Sequence changes in a nanobody designed against acetolactate synthase

The target is acetolactate synthase from a Nitrososphaerales archaeon, possibly a single domain of it: MAVTQISVFVENKPGRFAEISTRLERAKVKTLAFCIADAGDFGIIRLVVNRPELATKALKGFAESSIHVIATSITKKFSVSKIAVLLRSKKINIDYAYTSTKPIGGNPTLILRVDDIARTEKALKEKGAKVLVQEDLS

The starting nanobody, numbered sequentially rather than by an antibody scheme, is: QVKLEESGGGLVQAGGSLRLSCAASGSTSSIYSMGWFRQAPGKEREFVADIKFDGGTTYYADSVKGRFTIYRDNYKNTVYLQMNSLKPEDTAVYYCNAIDDRREKLYWGQGTQVTVSS

The two are predicted to dock like this:
Amino acid sequence: MAVTQISVFVENKPGRFAEISTRLERAKVKTLAFCIADAGDFGIIRLVVNRPELATKALKGFAESSIHVIATSITKKFSVSKIAVLLRSKKINIDYAYTSTKPIGGNPTLILRVDDIARTEKALKEKGAKVLVQEDLS
Amino acid sequence: QVKLEESGGGLVQAGGSLRLSCAASGSTSSIYSMGWFRQAPGKEREFVADIKFDGGTTYYADSVKGRFTIYRDNYKNTVYLQMNSLKPEDTAVYYCNAIDDRREKLYWGQGTQVTVSS
Repeated sequence: MAVTQISVFVENKPGRFAEISTRLERAKVKTLAFCIADAGDFGIIRLVVNRPELATKALKGFAESSIHVIATSITKKFSVSKIAVLLRSKKINIDYAYTSTKPIGGNPTLILRVDDIARTEKALKEKGAKVLVQEDLS
Repeated sequence: QVKLEESGGGLVQAGGSLRLSCAASGSTSSIYSMGWFRQAPGKEREFVADIKFDGGTTYYADSVKGRFTIYRDNYKNTVYLQMNSLKPEDTAVYYCNAIDDRREKLYWGQGTQVTVSS
């Protein structure tokens, strides 16, 4: 299945990321990639985890959404720039990107928010890029 | 662009019922979920309930589970909170929210007052 990102919408005040991180740790959920974005009136904590169903339960009470993202390995053949150029050639827009906290399967992993998951997976796989599925993140 | 308008608040005796409504207008096609938070005087805003638009999954705070029901009107962009067996502790301003997952935006209504007298 496609990789799930959990987006948590939080007030811009101290302690919210610590609270979220602590809940995930207590639930034995591993965070494989994250980023924090400032949306002005609120912050967005974006999380890619090994157990998204457990994460959702652990984050009960936060305003959150679960969406699909692309997770693709960064390699010598498929650098960030080469991935970006490939997606441009297919007229696929990248809304944002971030990376895994440590290698997955020996490679850094690029997380991409795109408007068409299936089309992006196809474009990457046709060129031989490794596209991860949620089961790869255990 | 999403605008949220709450209605249905008011004064009610303990044990009574109210139904809150939240009507969404504007760019509503990518709404992921709508829900309710509440804030009592001197307290932080707390989660009450939400409903996911895909599949209709509902989620409740422990303090209201079994008493409150969130549901959606499929013909309107309107979400309801049926509040039964109201307690004085339910007294708060109730805020509707919406998450637009395409734009990653969180929207809030202006709030509606619910007062539960003993």

All structures here are computed, and the effect of each sequence change is judged from the predicted interface, not measured.

Design 1 introduces Y32→H, Y59→F and I99→V into the starting nanobody, which serves as the first template, and comes out behind in the prediction. In the template, Y32 in CDR1 lies against target S65 and S66 and hydrogen-bonds to the S66 backbone. Y59 in CDR2 rests on target K60, and I99 in CDR3 covers target F9, A63 and E64. Each replacement is smaller, and the variant has no reliable placement on the target, so the loss cannot be traced to a particular contact.

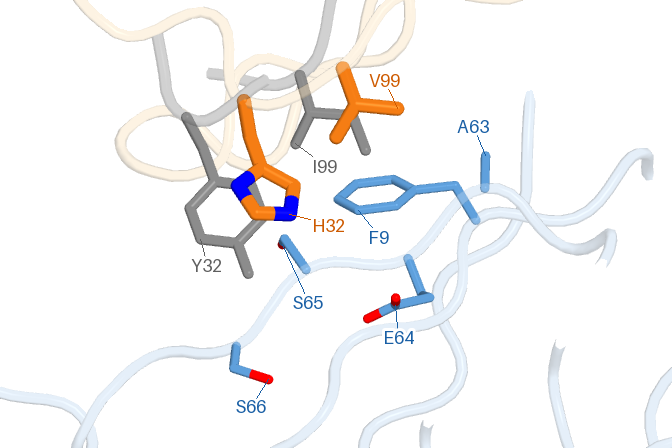
Binder I99→V and Y32→H beside target F9, A63 and E64 to S66, with old side chains gray, new ones orange and target residues blue. Here and below, any dashes link polar atoms that lie close in one sampled model; some don't hold up in repeat predictions, and the text doesn't count them.

Design 2 combines Y32→W, D101→N and R102→K. It comes out far ahead in the prediction and becomes the template. W32 still lies on target S65 and S66, but its hydrogen bond goes to the target E64 backbone. In CDR3, N101 keeps the contact with target I67 and adds a bond to the S66 backbone, which an amide can donate and a carboxylate cannot. R102 formed a salt bridge with target D95 but sat near the like-charged R113, whereas K102 makes a backbone hydrogen bond with R113. Better hydrogen bonding and less repulsion may outweigh the loss of that bridge and another between binder D62 and target K60.

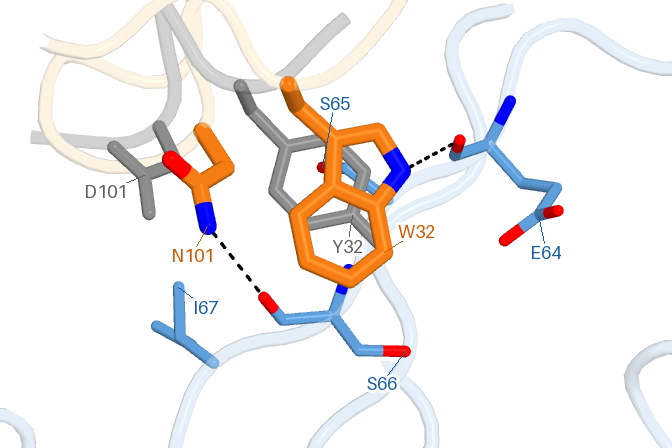
Binder Y32→W and D101→N beside target E64, S65, S66 and I67.

With W32→Y, I99→V and K102→R, design 3 falls behind the template in the prediction. Y32 touches target E64 and S65 but lacks the tryptophan's backbone hydrogen bond. V99 keeps target F9 while giving up A63 and E64, and R102 preserves the backbone bond with target R113. Reduced contact along the target's A63 to S66 stretch is a plausible cause.

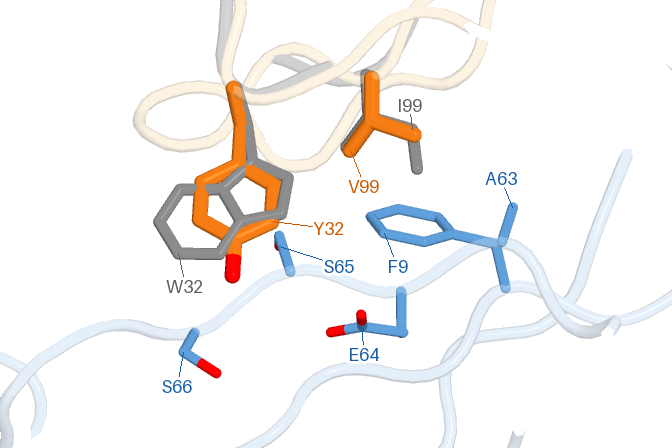
Binder I99→V and W32→Y beside target F9, A63 and E64 to S66.

Design 4 pairs I99→V with N101→S and comes out ahead in the prediction, so both mutations are carried forward. With W32 present, V99 reaches target F9 and A63, losing only E64. S101 gives up the bond to the target S66 backbone and merely grazes S65 to I67. The contacts do not explain the gain, although the result shows that valine at 99 is not in itself an obstacle.

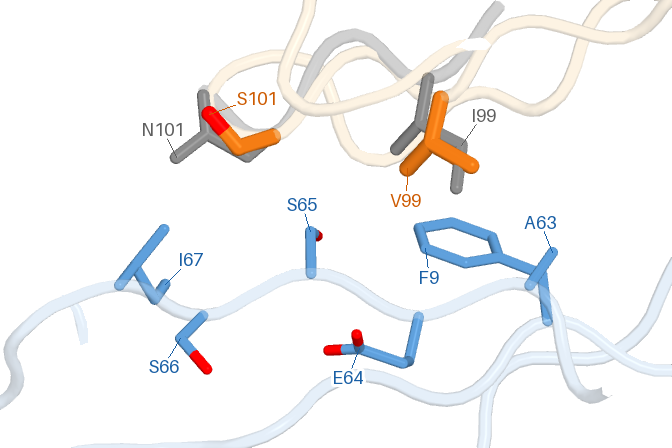
Binder I99→V and N101→S beside target F9 and A63 to I67.

The prediction puts design 5, with W32→Y and V99→I, behind the template. I99 regains target E64 alongside F9 and A63. Y32, however, touches only target S65, losing both S66 and the bond to the E64 backbone. This design and design 3 carry different residues at 99, so the shared loss of tryptophan is a reasonable suspect.

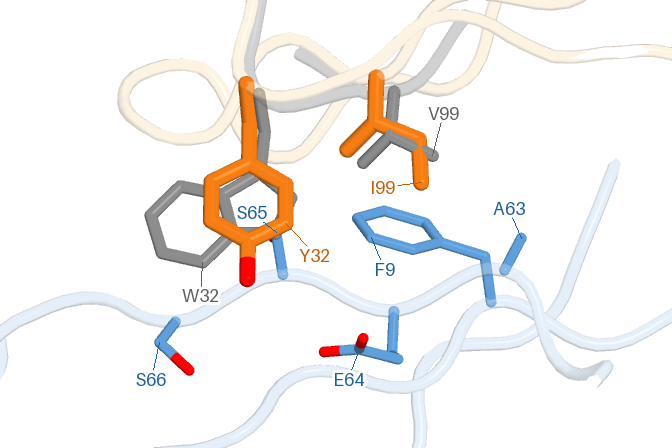
Binder V99→I and W32→Y beside target F9, A63 and E64 to S66.

Design 6 carries W32→T and V99→W and comes out far behind in the prediction. Threonine removes the broad ring that covered target S65 and S66, while tryptophan puts a bulky one where valine fitted against target F9 and A63. The model cannot place this variant with confidence. A gap at one position, crowding at the other, or both could be responsible.

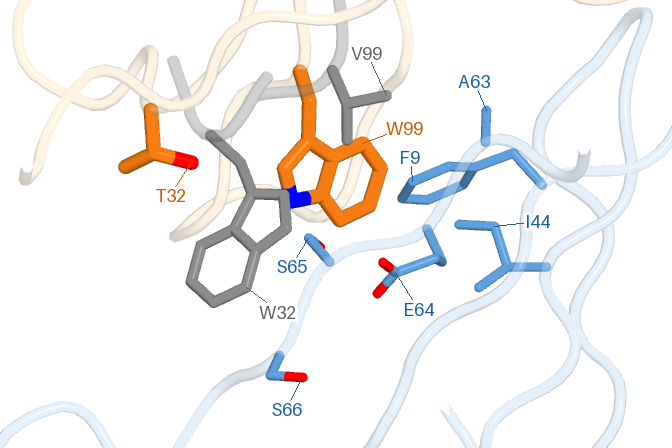
Binder V99→W and W32→T beside target F9, I44, A63 and E64 to S66.

K52→R, S101→D and L106→Q together leave design 7 far behind in the prediction, with no dependable docking. In the template, K52 in CDR2 forms a salt bridge with target E64, S101 makes little contact, and L106 in CDR3 sits on target F9 and F42. Arginine keeps the charge, and the starting nanobody docked with D101. A polar glutamine facing the target's phenylalanines is therefore perhaps the likeliest problem.

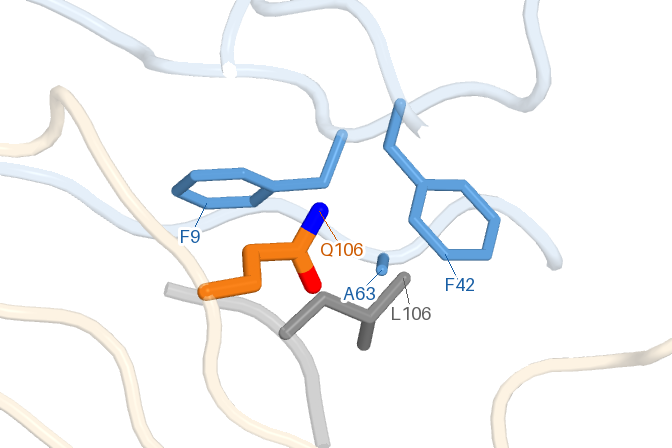
Binder L106→Q beside target F9, F42 and A63.

Design 8 shortens side chains through V99→A and S101→G, and the prediction places it far behind. A99 still touches target F9 but no longer A63, and G101 only brushes target S65 and I67. Elsewhere, binder W32 loses its bond to the target E64 backbone, and binder E104 trades contact with target F9 for S7. Alanine may underfill the space beside F9, and glycine may loosen CDR3.

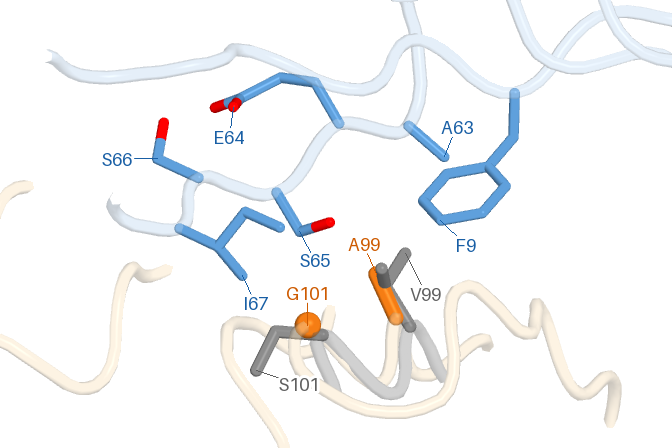
Binder V99→A and S101→G beside target F9 and A63 to I67.

For design 9, the mutations are S33→V and L106→S, and the result is far behind the template in the prediction. No trustworthy complex emerges. S33 in CDR1 had only a marginal contact with target E64, whereas L106 covered target F9 and F42. A small polar serine would probably leave those rings exposed, though the branched valine at 33 could also be disruptive.

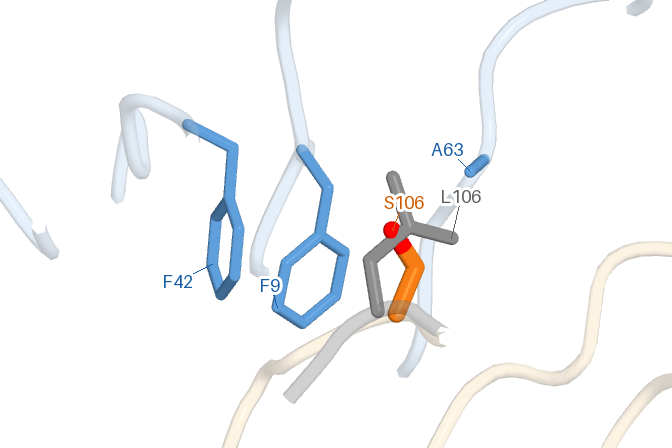
Binder L106→S beside target F9, F42 and A63, with the variant overlaid on the template's pose.

Design 10, bearing W32→Y, K52→R and S101→G, comes out behind in the prediction. R52 preserves the salt bridge with target E64, and G101, like the serine, hardly engages the target. Y32 lies along target E64 to S66 without the tryptophan's hydrogen bond, and binder V99 slips off target A63. The pattern again suggests that tyrosine is a less suitable residue at 32.

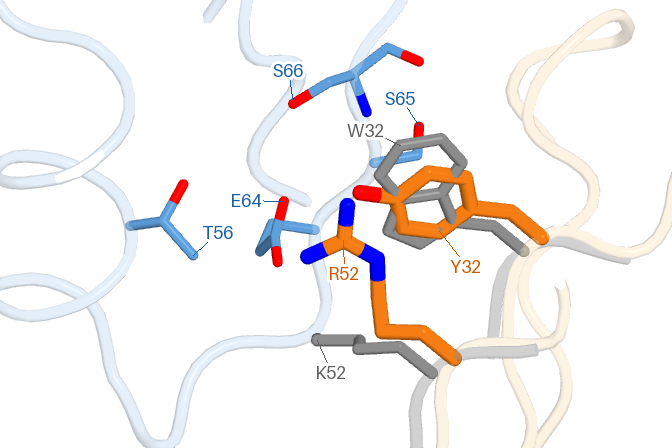
Binder W32→Y and K52→R beside target T56, E64, S65 and S66.

S33→R, K52→R and D100→A put design 11 far behind in the prediction, and its position on the target is uncertain. In the template, S33 only skims target E64, K52 pairs with that same glutamate, and D100 in CDR3 is scarcely in contact with target F9. Arginines at both 33 and 52 might crowd and repel each other, or D100 might help shape its loop. The old contacts cannot distinguish these possibilities.

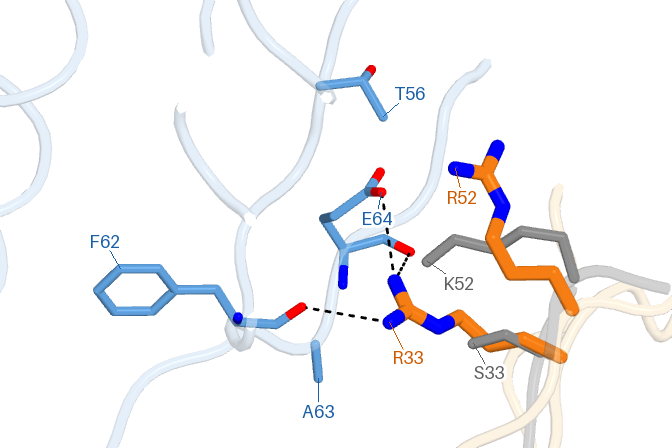
Binder S33→R and K52→R beside target T56, F62, A63 and E64.

Design 12 changes neighboring CDR3 positions with K105→Y and L106→P. It comes out ahead in the prediction and is the new template. K105 only grazed target F9 and F42, whereas Y105 settles against F42. P106 keeps the leucine's contacts with both rings. Binder R45 also gains a salt bridge with target E11, and binder E104 gains contact with target S7. Fuller cover of the aromatic patch probably helps, and proline may stiffen the loop, but neither mutation is tested alone.

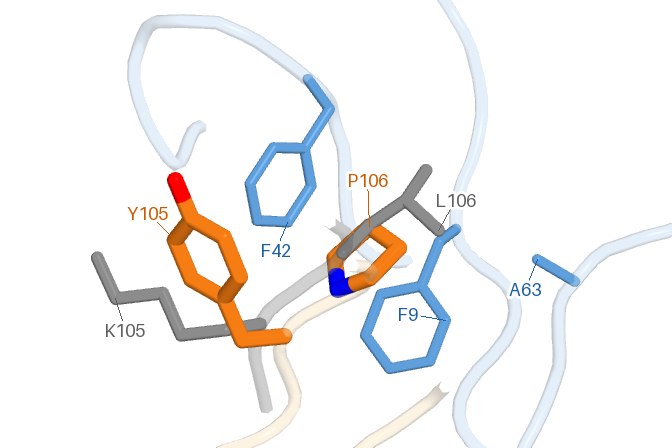
Binder L106→P and K105→Y beside target F9, F42 and A63.

With Y59→V, S101→N and Y105→H, design 13 comes out about level in the prediction, and the template stays. V59 still meets target K60, and H105 still meets target F42. N101 restores the bond to the target S66 backbone and the contact with I67, while binder V99 loses target A63. Small gains and losses may cancel, or each mutation may matter little.

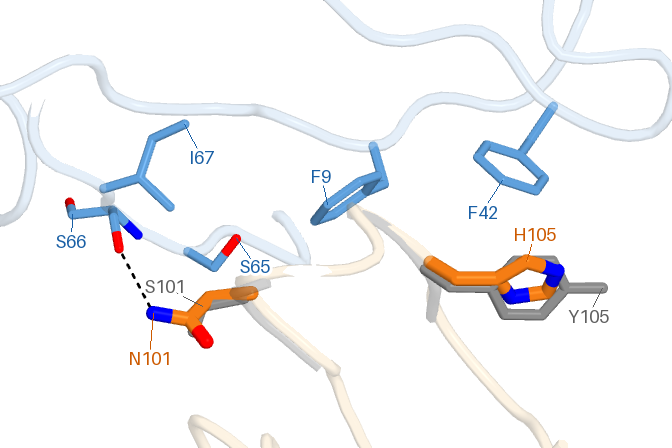
Binder S101→N and Y105→H beside target F9, F42 and S65 to I67.

Design 14 has S101→T and P106→E and lands far behind in the prediction, without a credible binding pose. Threonine adds a branch at a position that made little contact with target S65 to I67. Glutamate brings a charge to where proline lay on target F9 and F42. Burying a carboxylate against these rings should be costly, in keeping with the earlier polar replacements at 106.

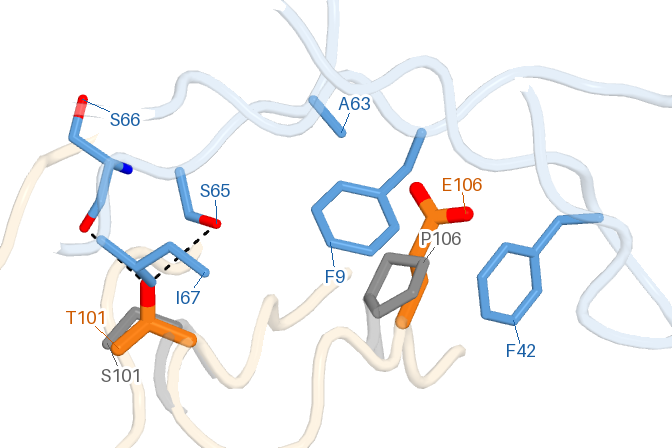
Binder S101→T and P106→E beside target F9, F42, A63 and S65 to I67.

The prediction puts design 15, with K52→R and S101→N, ahead, and it becomes the template. N101 again bonds to the target S66 backbone and rests on I67. R52 loses the lysine's salt bridge with target E64 and finds no lasting partner on the target. The surrounding interface shifts: binder F37 gains target F62 and A63, and binder D50 forms a salt bridge with target K60. Meanwhile, binder W32 loses its hydrogen bond to target E64, binder F47 leaves target G61, and binder Y60 loses a backbone bond with target K60. Since N101 also appears in design 13 without a net gain, the rearrangement may contribute.

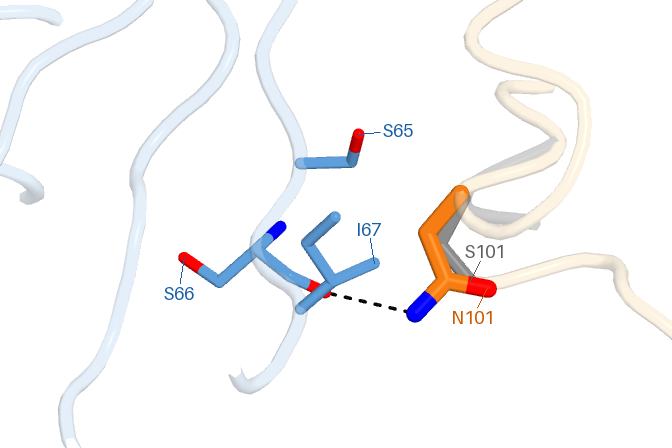
Binder S101→N beside target S65, S66 and I67.

Design 16 applies N101→S and P106→F and comes out far behind in the prediction, with no well-defined complex. Serine cannot be assumed to keep the asparagine's contacts with target S66 and I67, but earlier templates tolerated it. Phenylalanine may be too large for the space that proline or leucine fills beside target F9 and F42, which would mean that nonpolar character alone is not enough.

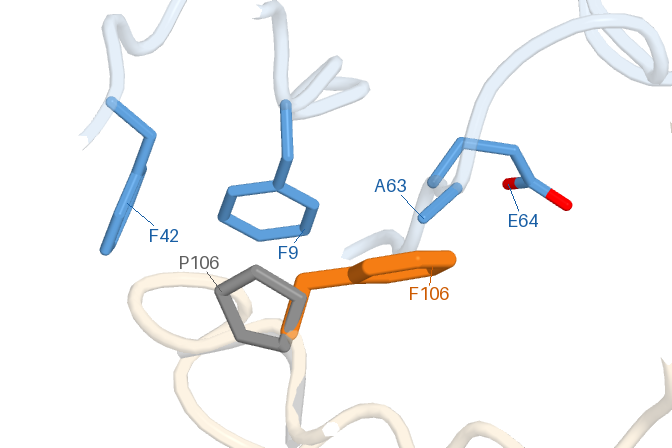
Binder P106→F beside target F9, F42, A63 and E64, with the variant overlaid on the template's pose.

W32→L and Y105→W leave design 17 far behind the template in the prediction. Leucine takes away the flat surface that lay on target S65 and S66, and tryptophan enlarges the ring that met target F42. The model finds no convincing placement, so the effects cannot be separated.

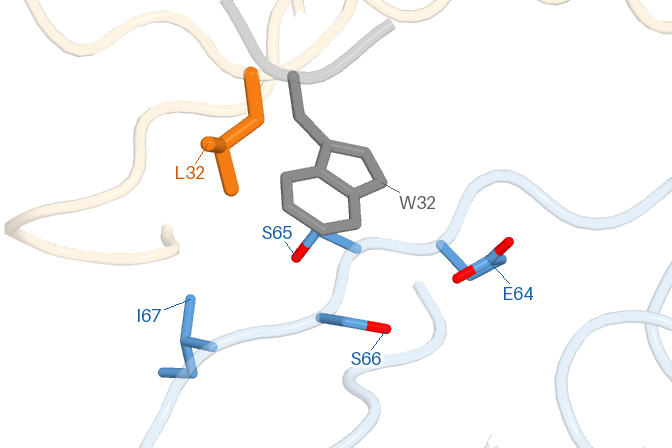
Binder W32→L beside target E64, S65, S66 and I67.

Design 15 is the best overall, with a confidently predicted interface, and comes out far ahead of the starting nanobody in the prediction. It carries Y32→W, K52→R, I99→V, D101→N, R102→K, K105→Y and L106→P, giving the sequence: QVKLEESGGGLVQAGGSLRLSCAASGSTSSIWSMGWFRQAPGKEREFVADIRFDGGTTYYADSVKGRFTIYRDNYKNTVYLQMNSLKPEDTAVYYCNAVDNKREYPYWGQGTQVTVSS

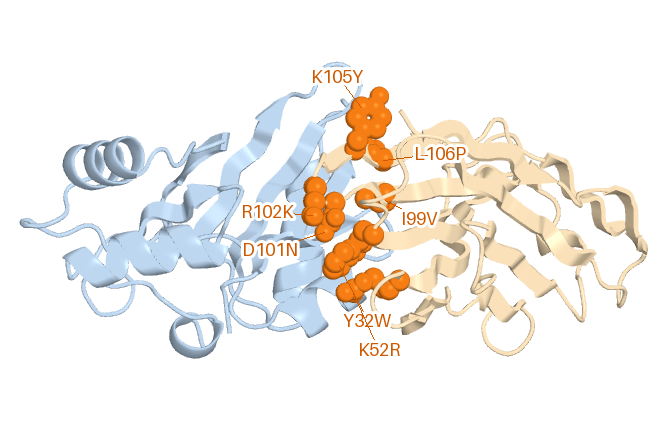
The final complex, with the target pale blue, the binder pale orange and side chains that differ from the start shown as orange spheres.

For this target, the predictions favor compact nonpolar cover of F9 and F42, supplied by valine at binder position 99, proline at 106 and a single ring such as tyrosine at 105. Along target S65 to I67, they favor tryptophan at binder position 32, even without its hydrogen bond. Asparagine at 101 can bond to the target backbone there, though serine also serves.

Polar contacts complete the modelled interface. Binder E104, which is never mutated, forms salt bridges with target R46 and R113 and hydrogen bonds with Q5, S7 and Y96, and binder K102 makes a backbone bond with target R113. Binder E44 and D50 pair with target R16 and K60, while binder F37, F47, Y59 and W108 line the target surface from T56 to A63. A salt bridge to target E64 appears dispensable.

The predictions disfavor designs with polar, charged or bulky aromatic residues at binder position 106, alanine or tryptophan at 99, glycine at 101, or replacements for W32 or S33. Every design changes several positions at once, so these preferences remain inferences about predicted binding.